The target was an Alba-like domain from a DNA/RNA-binding protein of the yeast Yarrowia. Its binding site spanned a helix, the neighbouring strands and a loop near the C-terminus. A 90-residue helical minibinder faced this site mainly through its first and fourth helices.

Target sequence: MTDTKQITNNSSIHDTVEQSHKQLLADHQVKLSATGKGCTKIITVVQLVKQLAGNKGDENGKTIFQYNRISSNDSGDKPAPQLDIVLSLAQVAELDTPEWTLQTELPVHPKKTKKSKKA

Starting binder sequence: MNEEKEQILYDKLYTIIQIILQYAKRKKNKEQAAIAKQMLKEFKEDGGDSLEEIVKELIKLVEKEIDDEELEEFLEMLRELEAEIEKENQ

Folding the sequences together gives this model.
């Protein structure tokens, strides 16, 4: 069992990515959370962890399961967004609820072309 | 833009759009939810809007609700992503 890593605006991206990647490999799961200004950083950290784990460009069969949840954090002076992200090497049945979105892979975005078909 | 970096930006943006959709549903903002849902659909389509256009549309969507302190933090997040996309387009 691992505690959720709290990411703030002052957190080191490099250190957090390194720690989270090691934990993902060791525990097959890593939980991250951020509030307020840390929300931008958690998204960057998560993407870099997935890049290190080889989510894209790896051999077939390697998938990182990303569960996202947004909520309100009322512990400060004002409500702030709270973003929780769980990265896992396997599906997590407990997170198969409407509160969480599941994201595995995205198709490669098509290269920019002249748009003549959208309507 | 480097193909690997482009994929990273697509993954980030997809995550952010999903988060905004869930936020809009929680706040019962039907218009915001409908726009975010359409953006997710178009994100996977060939010939859809560019990443830069999508992030600008999201910024406008969030700005309309500026009275909510939670949305101010999302706006900062989106502006940082917009800058990253512009840098990578060079």
């Amino acid at each position: 069992m691992t505690d959720t890593k709290q990411i703030t605006n002052n957190s080191s991206i490099h250190d957090t990515v390194e720690q989270s990647h090691k934990q993902l490999l060791a525990d097959h799961q890593v939980k991250l959370s951020a509030t307020g200004k840390g929300c931008t950083k958690i998204i960057t950290v998560v993407q870099l962890v997935k890049q290190l784990a080889g989510n894209k460009g790896d051999e077939n069969g390697k998938t990182i399961f990303q569960y996202n949840r947004i909520s309100s954090n009322d512990s400060g002076d004002k409500p702030a967004p709270q973003l929780d992200i769980v990265l896992s090497l396997a599906q997590v049945a407990e997170l198969d609820t409407p509160e969480w979105t599941l994201q595995t892979e995205l198709p490669v975005h098509p290269k920019k072309t002249k748009k003549s078909k959208k309507a | 833009m480097n193909e690997e970096k482009e994929q990273i930006l697509y993954d980030k943006l997809y995550t952010i759009i999903q988060i905004i959709l869930q936020y809009a549903k929680r706040k019962k903002n039907k218009e915001q939810a409908a726009i975010a849902k359409q953006m997710l659909k178009e994100f996977k389509e060939d010939g859809g809007d560019s990443l830069e256009e999508i992030v600008k549309e999201l910024i406008k969507l969030v700005e309309k609700e500026i009275d909510d302190e939670e949305l101010e933090e999302f706006l900062e997040m989106l502006r940082e992503l917009e800058a990253e996309i512009e840098k990578e387009n060079q």

All structures and binding outcomes here were computed, and none was measured. Every mutation was made in the binder, and each mutant was compared with the working design, the best design up to that point.

## Mutant 1: position 80

Glutamate 80, in helix 4, only grazed target Thr40 and was changed to aspartate. Contact with the target was predicted to persist about unchanged, and the mutation was not kept. Asp80 also just brushed Thr40, suggesting that neither acid contributed much.

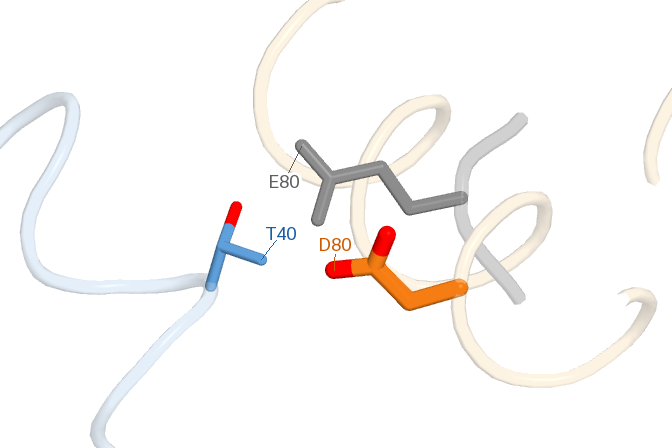
Glutamate 80 to aspartate beside target Thr40, with the old side chain gray, the new one orange and the target blue. In every panel, a dashed line is a polar contact in that particular model; the text follows the consensus of the predictions, so the two can differ.

## Mutant 2: position 12

Lysine 12 in helix 1, which packed against target Ile43 and Gln47 and hydrogen-bonded to Thr44, became arginine. The modelled complex appeared about as stable as before, so lysine stayed. Arg12 retained only the Ile43 contact, but binder Thr15 also reached Ile43, perhaps offsetting the losses.

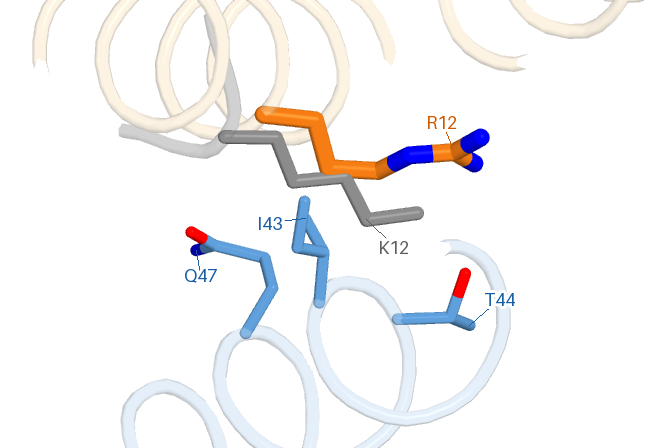
Lysine 12 to arginine, with target Ile43, Thr44 and Gln47.

## Mutant 3: position 70

Glutamate 70 in helix 4 hydrogen-bonded to target Ser72 and lay against Pro79, Ala80 and Pro81. Changing it to glycine yielded a roughly equivalent predicted binder, which was not adopted. Only a faint touch on Pro81 remained, so the glutamate contacts seemed dispensable in this background.

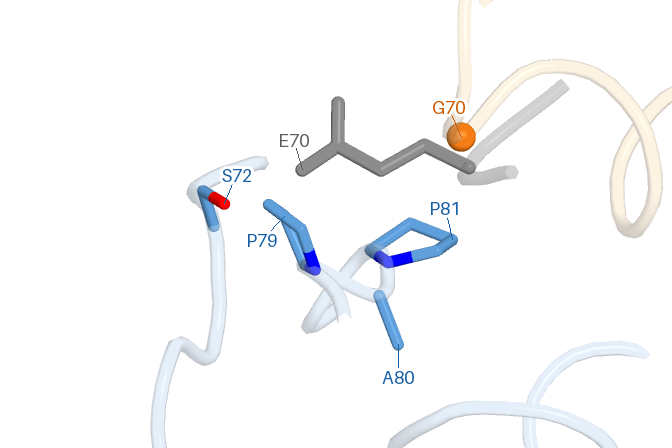
Glutamate 70 to glycine, with target Ser72, Pro79, Ala80 and Pro81.

## Mutant 4: position 8

Isoleucine 8 in helix 1, resting on target Gln47 and Gln51, was changed to phenylalanine. The target was predicted to be held more tightly, and this mutant became the working design. Phe8 kept both contacts and added Leu48, so the larger ring probably covered more nonpolar surface on the target helix. Binder Tyr14 and Gln22 also gained hydrogen bonds to target Thr104 and Thr101, respectively.

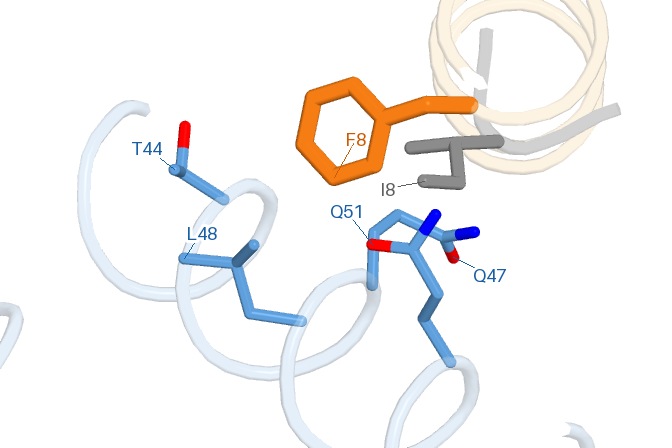
Isoleucine 8 to phenylalanine, with target Thr44, Gln47, Leu48 and Gln51.

## Mutant 5: position 65

Glutamate 65, a loop residue with no consistent target contact, was changed to serine. This variant was computed to be about as effective a binder as the working design and was set aside. Ser65 likewise stayed clear of the target, which probably explained the indifference.

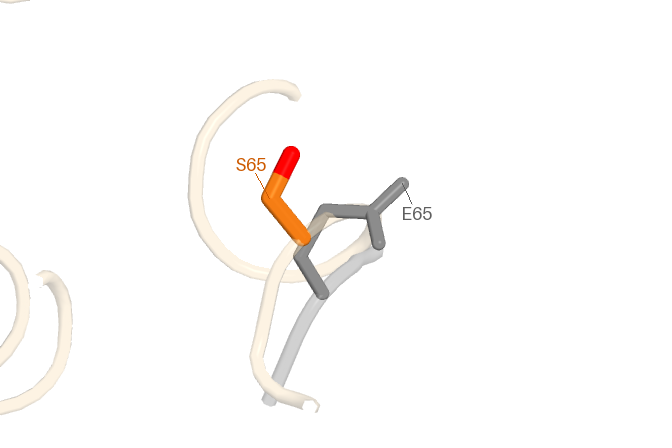
Glutamate 65 to serine, with no target residue near enough to be drawn.

## Mutant 6: position 23

Tyrosine 23 in helix 1, packed against target Ile70, became phenylalanine. The predicted complex seemed about as tightly bound, and tyrosine was retained. Phe23 still met Ile70, suggesting that this nonpolar contact relied on the ring and had little use for the hydroxyl.

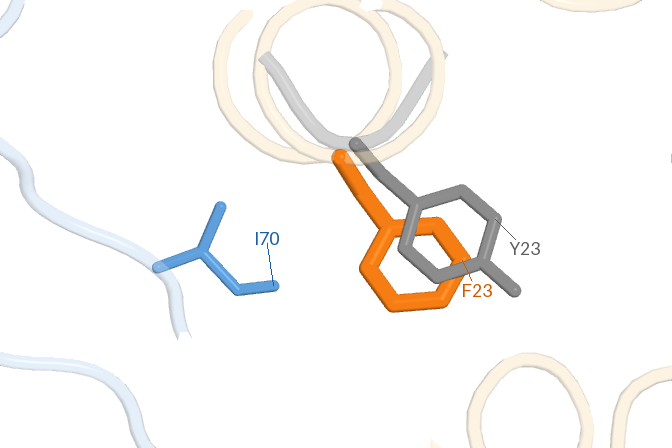
Tyrosine 23 to phenylalanine, with target Ile70.

## Mutant 7: positions 11 and 46

Two mutations were combined: aspartate 11 to asparagine in helix 1, and aspartate 46 to glutamate in helix 2. In the working design, Asp11 skimmed target Gln47 and Leu106, while Asp46 had no lasting contact. Binding was predicted to remain much the same, and the pair was dropped.

Asn11 settled against Leu106, and Glu46 found no steady partner. Binder Gln7 and Tyr10 gained contacts along the target's C-terminal loop while Tyr14 lost some, possibly an even trade.

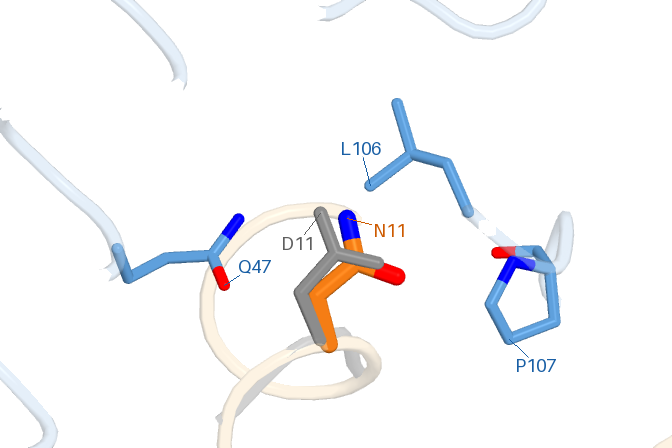
Aspartate 11 to asparagine, with target Gln47, Leu106 and Pro107.

## Mutant 8: positions 11 and 80

Aspartate 11 to asparagine was next paired with glutamate 80 to histidine. Both acids had made only glancing contacts, Asp11 with target Gln47 and Leu106, and Glu80 with Thr40. Carrying both mutations, the modelled complex appeared more stable, and it became the working design.

Asn11 packed against Leu106 and His80 against Thr40, while binder Tyr14 moved its hydrogen bond from target Thr104 to Glu105. Removing two charges may have eased close packing. The earlier neutral result with Asn11 hinted at a role for His80, but neither mutation was tested alone.

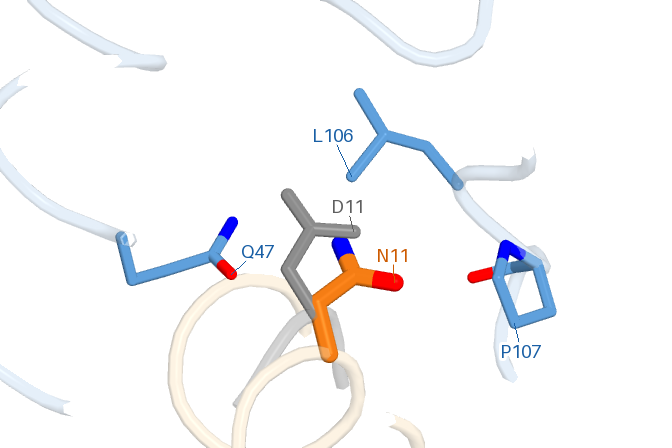
Aspartate 11 to asparagine, with target Gln47, Leu106 and Pro107.

## Mutant 9: position 69

Glutamate 69 in helix 4, lightly touching target Lys78 and Pro79, was changed to methionine. This yielded a looser predicted binder and was rejected. Met69 engaged those residues no better, and binder His80 lost its contact with Thr40. The mutation may have sacrificed a favorable charge near Lys78 without burying the new nonpolar side chain.

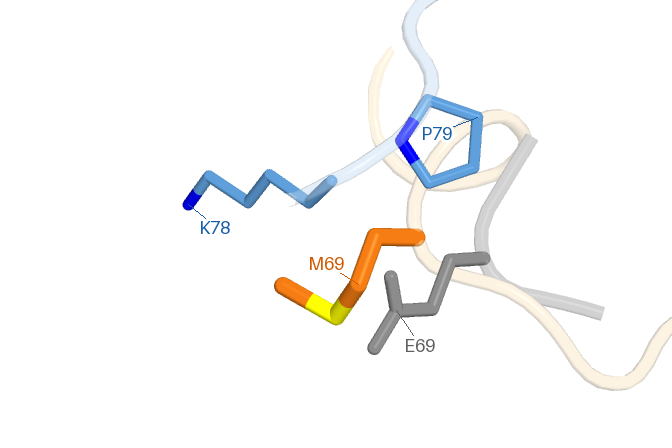
Glutamate 69 to methionine, with target Lys78 and Pro79.

## Mutant 10: positions 14 and 15

In helix 1, tyrosine 14 became phenylalanine and threonine 15 became glutamine. Tyr14 had packed against target Gln103, Glu105 and Pro107 and hydrogen-bonded to Glu105. Thr15 had touched Ile43 and hydrogen-bonded to Gln103. The target was expected to be held more weakly, so neither mutation was carried forward.

Phe14 lost the hydrogen bond and the Gln103 contact, whereas Gln15 kept its predecessor's contacts and added a bond to target Gln66. The missing hydroxyl or the extra length at position 15 could have been responsible.

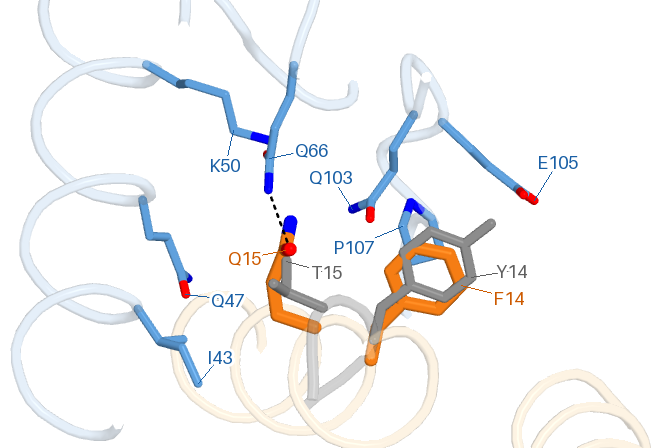
Tyrosine 14 to phenylalanine and threonine 15 to glutamine, with target Ile43, Gln47, Lys50, Gln66, Gln103, Glu105 and Pro107.

## Mutant 11: position 15

Threonine 15, with its Ile43 contact and hydrogen bond to Gln103 on the target, was changed to leucine. This variant was predicted to be a far weaker binder and was discarded.

Leu15 still touched Ile43 but could not bond to Gln103. Binder Tyr14 also lost its bond to Glu105, and Gln22 lost its bonds to the backbone of target Asn68 and Glu99. A bulkier, nonpolar residue had probably disturbed a polar network that suited the compact threonine.

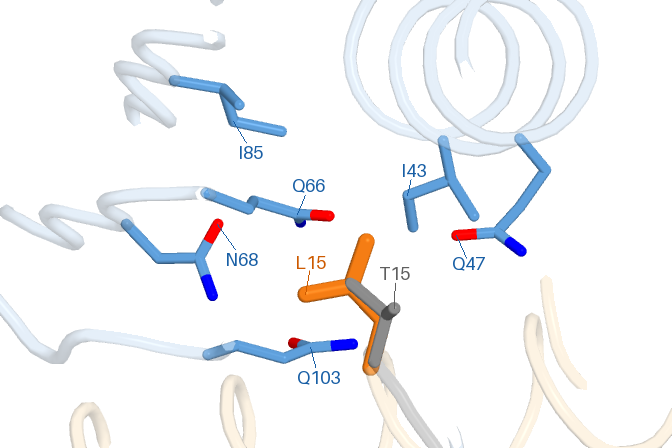
Threonine 15 to leucine, with target Ile43, Gln47, Gln66, Asn68, Ile85 and Gln103.

## Mutant 12: positions 27 and 72

Lysine 27 to arginine in helix 1 was combined with glutamate 72 to arginine in helix 4. Lys27 had just reached target Ser72, and Glu72 had no regular contact. The modelled complex seemed more loosely bound, and the pair was not kept. Neither arginine engaged the target steadily, so their contacts did not explain the decline, although binder Gln22, Arg26 and Met77 each lost an interaction.

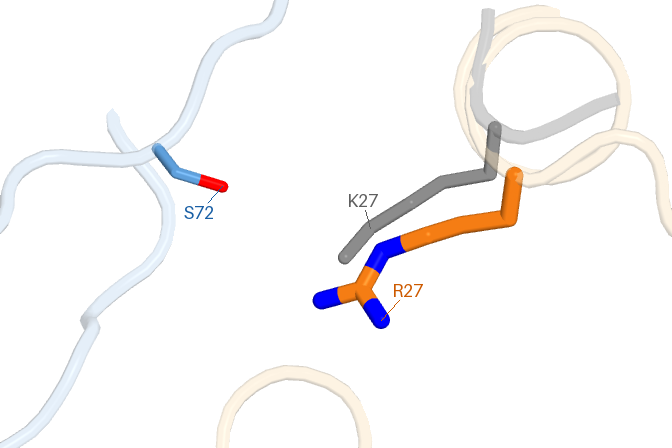
Lysine 27 to arginine, with target Ser72.

## Mutant 13: position 70

Glutamate 70, still bonded to target Ser72 and lying along Pro79 to Pro81, was changed to glutamine. Contact with the target was predicted to weaken, and glutamate stayed. Gln70 kept Ser72 and Pro79 but left Ala80 and Pro81, and binder Glu73 lost its salt bridge to target Lys37. Glycine had earlier given up the same charge and more contacts without penalty, so the cause remained unclear.

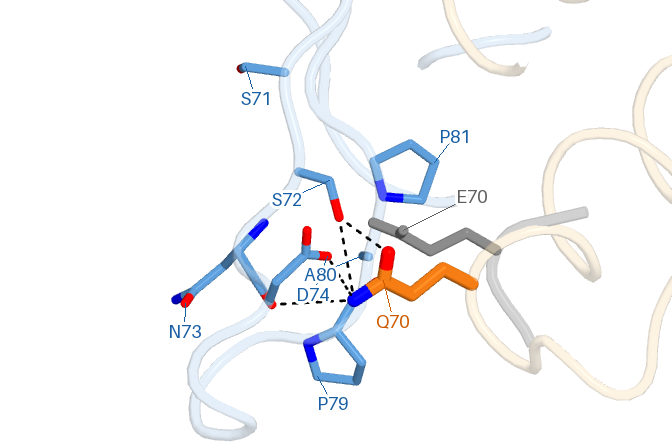
Glutamate 70 to glutamine, with target Ser71 to Asp74 and Pro79 to Pro81.

## Mutant 14: position 6

Glutamate 6 in helix 1, hydrogen-bonded to target His109, became lysine. The predicted complex appeared more stable, and this mutant became the working design. Lys6 gave up that bond and lay against Val108, while binder Gln7 exchanged one bond to the target backbone at Pro107 for two, at Leu106 and Val108. The gain may have come from a better seating of this loop, helped by the nonpolar stem of lysine.

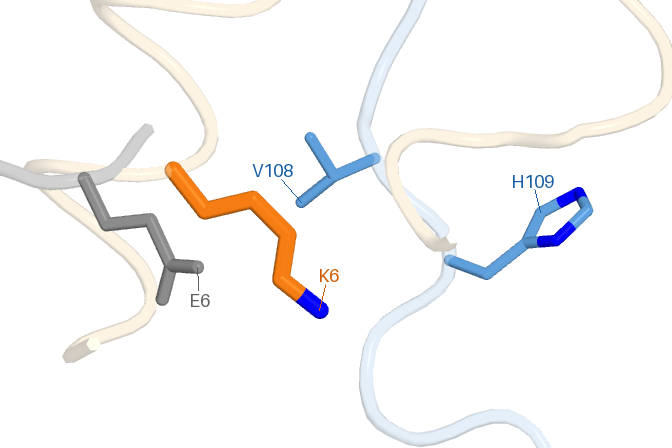
Glutamate 6 to lysine, with target Val108 and His109.

## Mutant 15: position 47

Glycine 47, in the loop after helix 2, shared a backbone-to-backbone hydrogen bond with target His109. Changing it to glutamine yielded a looser binder in the model, so glycine remained. The bond disappeared, Gln47 only brushed target Pro110 and Lys112, and binder Lys6 lost its contact with Val108. Glycine's flexibility and lack of a side chain had probably allowed the two backbones to meet.

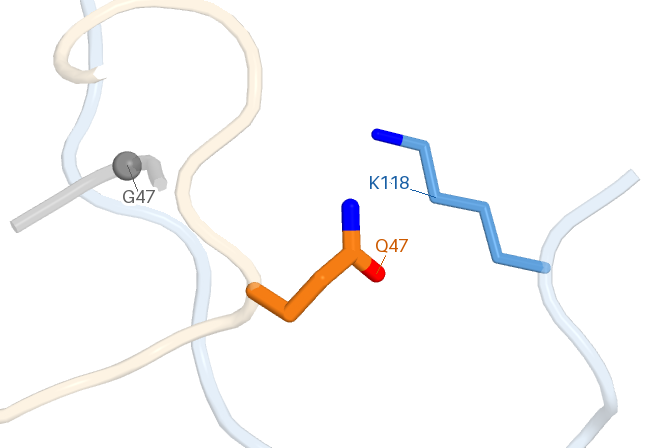
Glycine 47 to glutamine, with the old binder laid onto the new pose and target Lys118 drawn.

## Mutant 16: position 7

Glutamine 7 in helix 1 was changed to serine. It had bonded to the backbone of target Leu106 and Val108 and packed against Pro107 and Val108. The target was predicted to be held more tightly, and the mutant became the working design.

Ser7 kept only the Val108 contact. However, binder Asn11 now bonded to the Leu106 backbone and touched Glu105, and binder Phe43 packed against Leu106. The smaller side chain apparently made room for the loop to engage other residues.

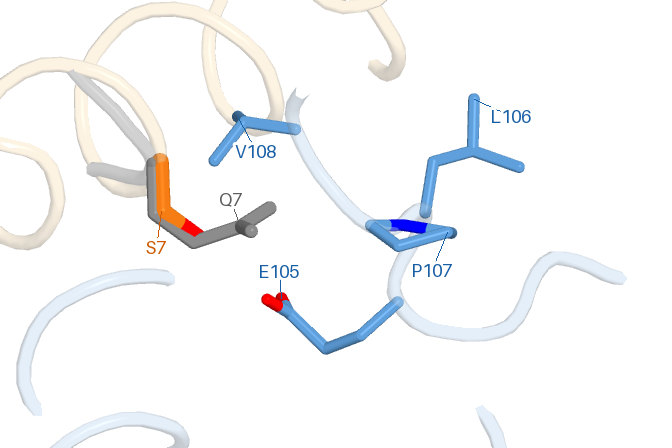
Glutamine 7 to serine, with target Glu105, Leu106, Pro107 and Val108.

## Mutant 17: position 70

Glutamate 70, bonded to target Ser72 and resting on Pro79 to Pro81, was changed to valine. This variant was predicted to bind about equally well and was not adopted. Val70 kept Ala80 and Pro81 but lost the hydrogen bond. As with glycine, that bond appeared unnecessary.

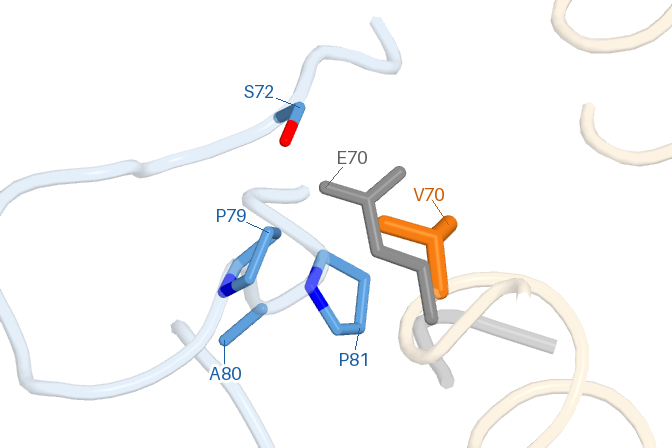
Glutamate 70 to valine, with target Ser72, Pro79, Ala80 and Pro81.

## Final design and target preferences

The best design was mutant 16, carrying Lys6, Ser7, Phe8, Asn11 and His80. It was predicted to bind far better than the starting design, with a confidently modelled interface.

Final binder sequence: MNEEKKSFLYNKLYTIIQIILQYAKRKKNKEQAAIAKQMLKEFKEDGGDSLEEIVKELIKLVEKEIDDEELEEFLEMLRHLEAEIEKENQ

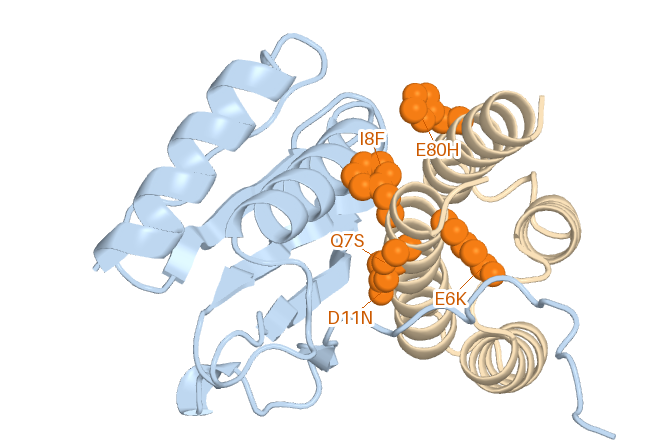
The final complex, with the target pale blue, the binder pale orange and the side chains that differ from the start as orange spheres.

Against the target helix, the predictions favored an aromatic residue at binder position 8, reaching Leu48. At the centre they favored a small polar residue, Thr15, bonded to target Gln66 and Gln103, with Tyr14 beside it. Along the target loop from Glu105 to His109, they favored lysine at 6, a small side chain at 7 and glycine at 47. Asn11 and His80 were favored as a pair, meeting that loop and target Thr40, respectively.

The remaining interface included untested nonpolar contacts from binder Ile16, Ile19, Phe74 and Met77 to target Ile43, Ile70, Pro81 and Leu83. Either ring tried at position 23 served against Ile70, and positions 12 and 65 tolerated the substitutions made. Position 70 accepted glycine or valine, but not glutamine.

The predictions argued most strongly against leucine at 15. They also disfavored glutamine at 47, methionine in place of the acid at 69, and the pairs Phe14 with Gln15 and Arg27 with Arg72.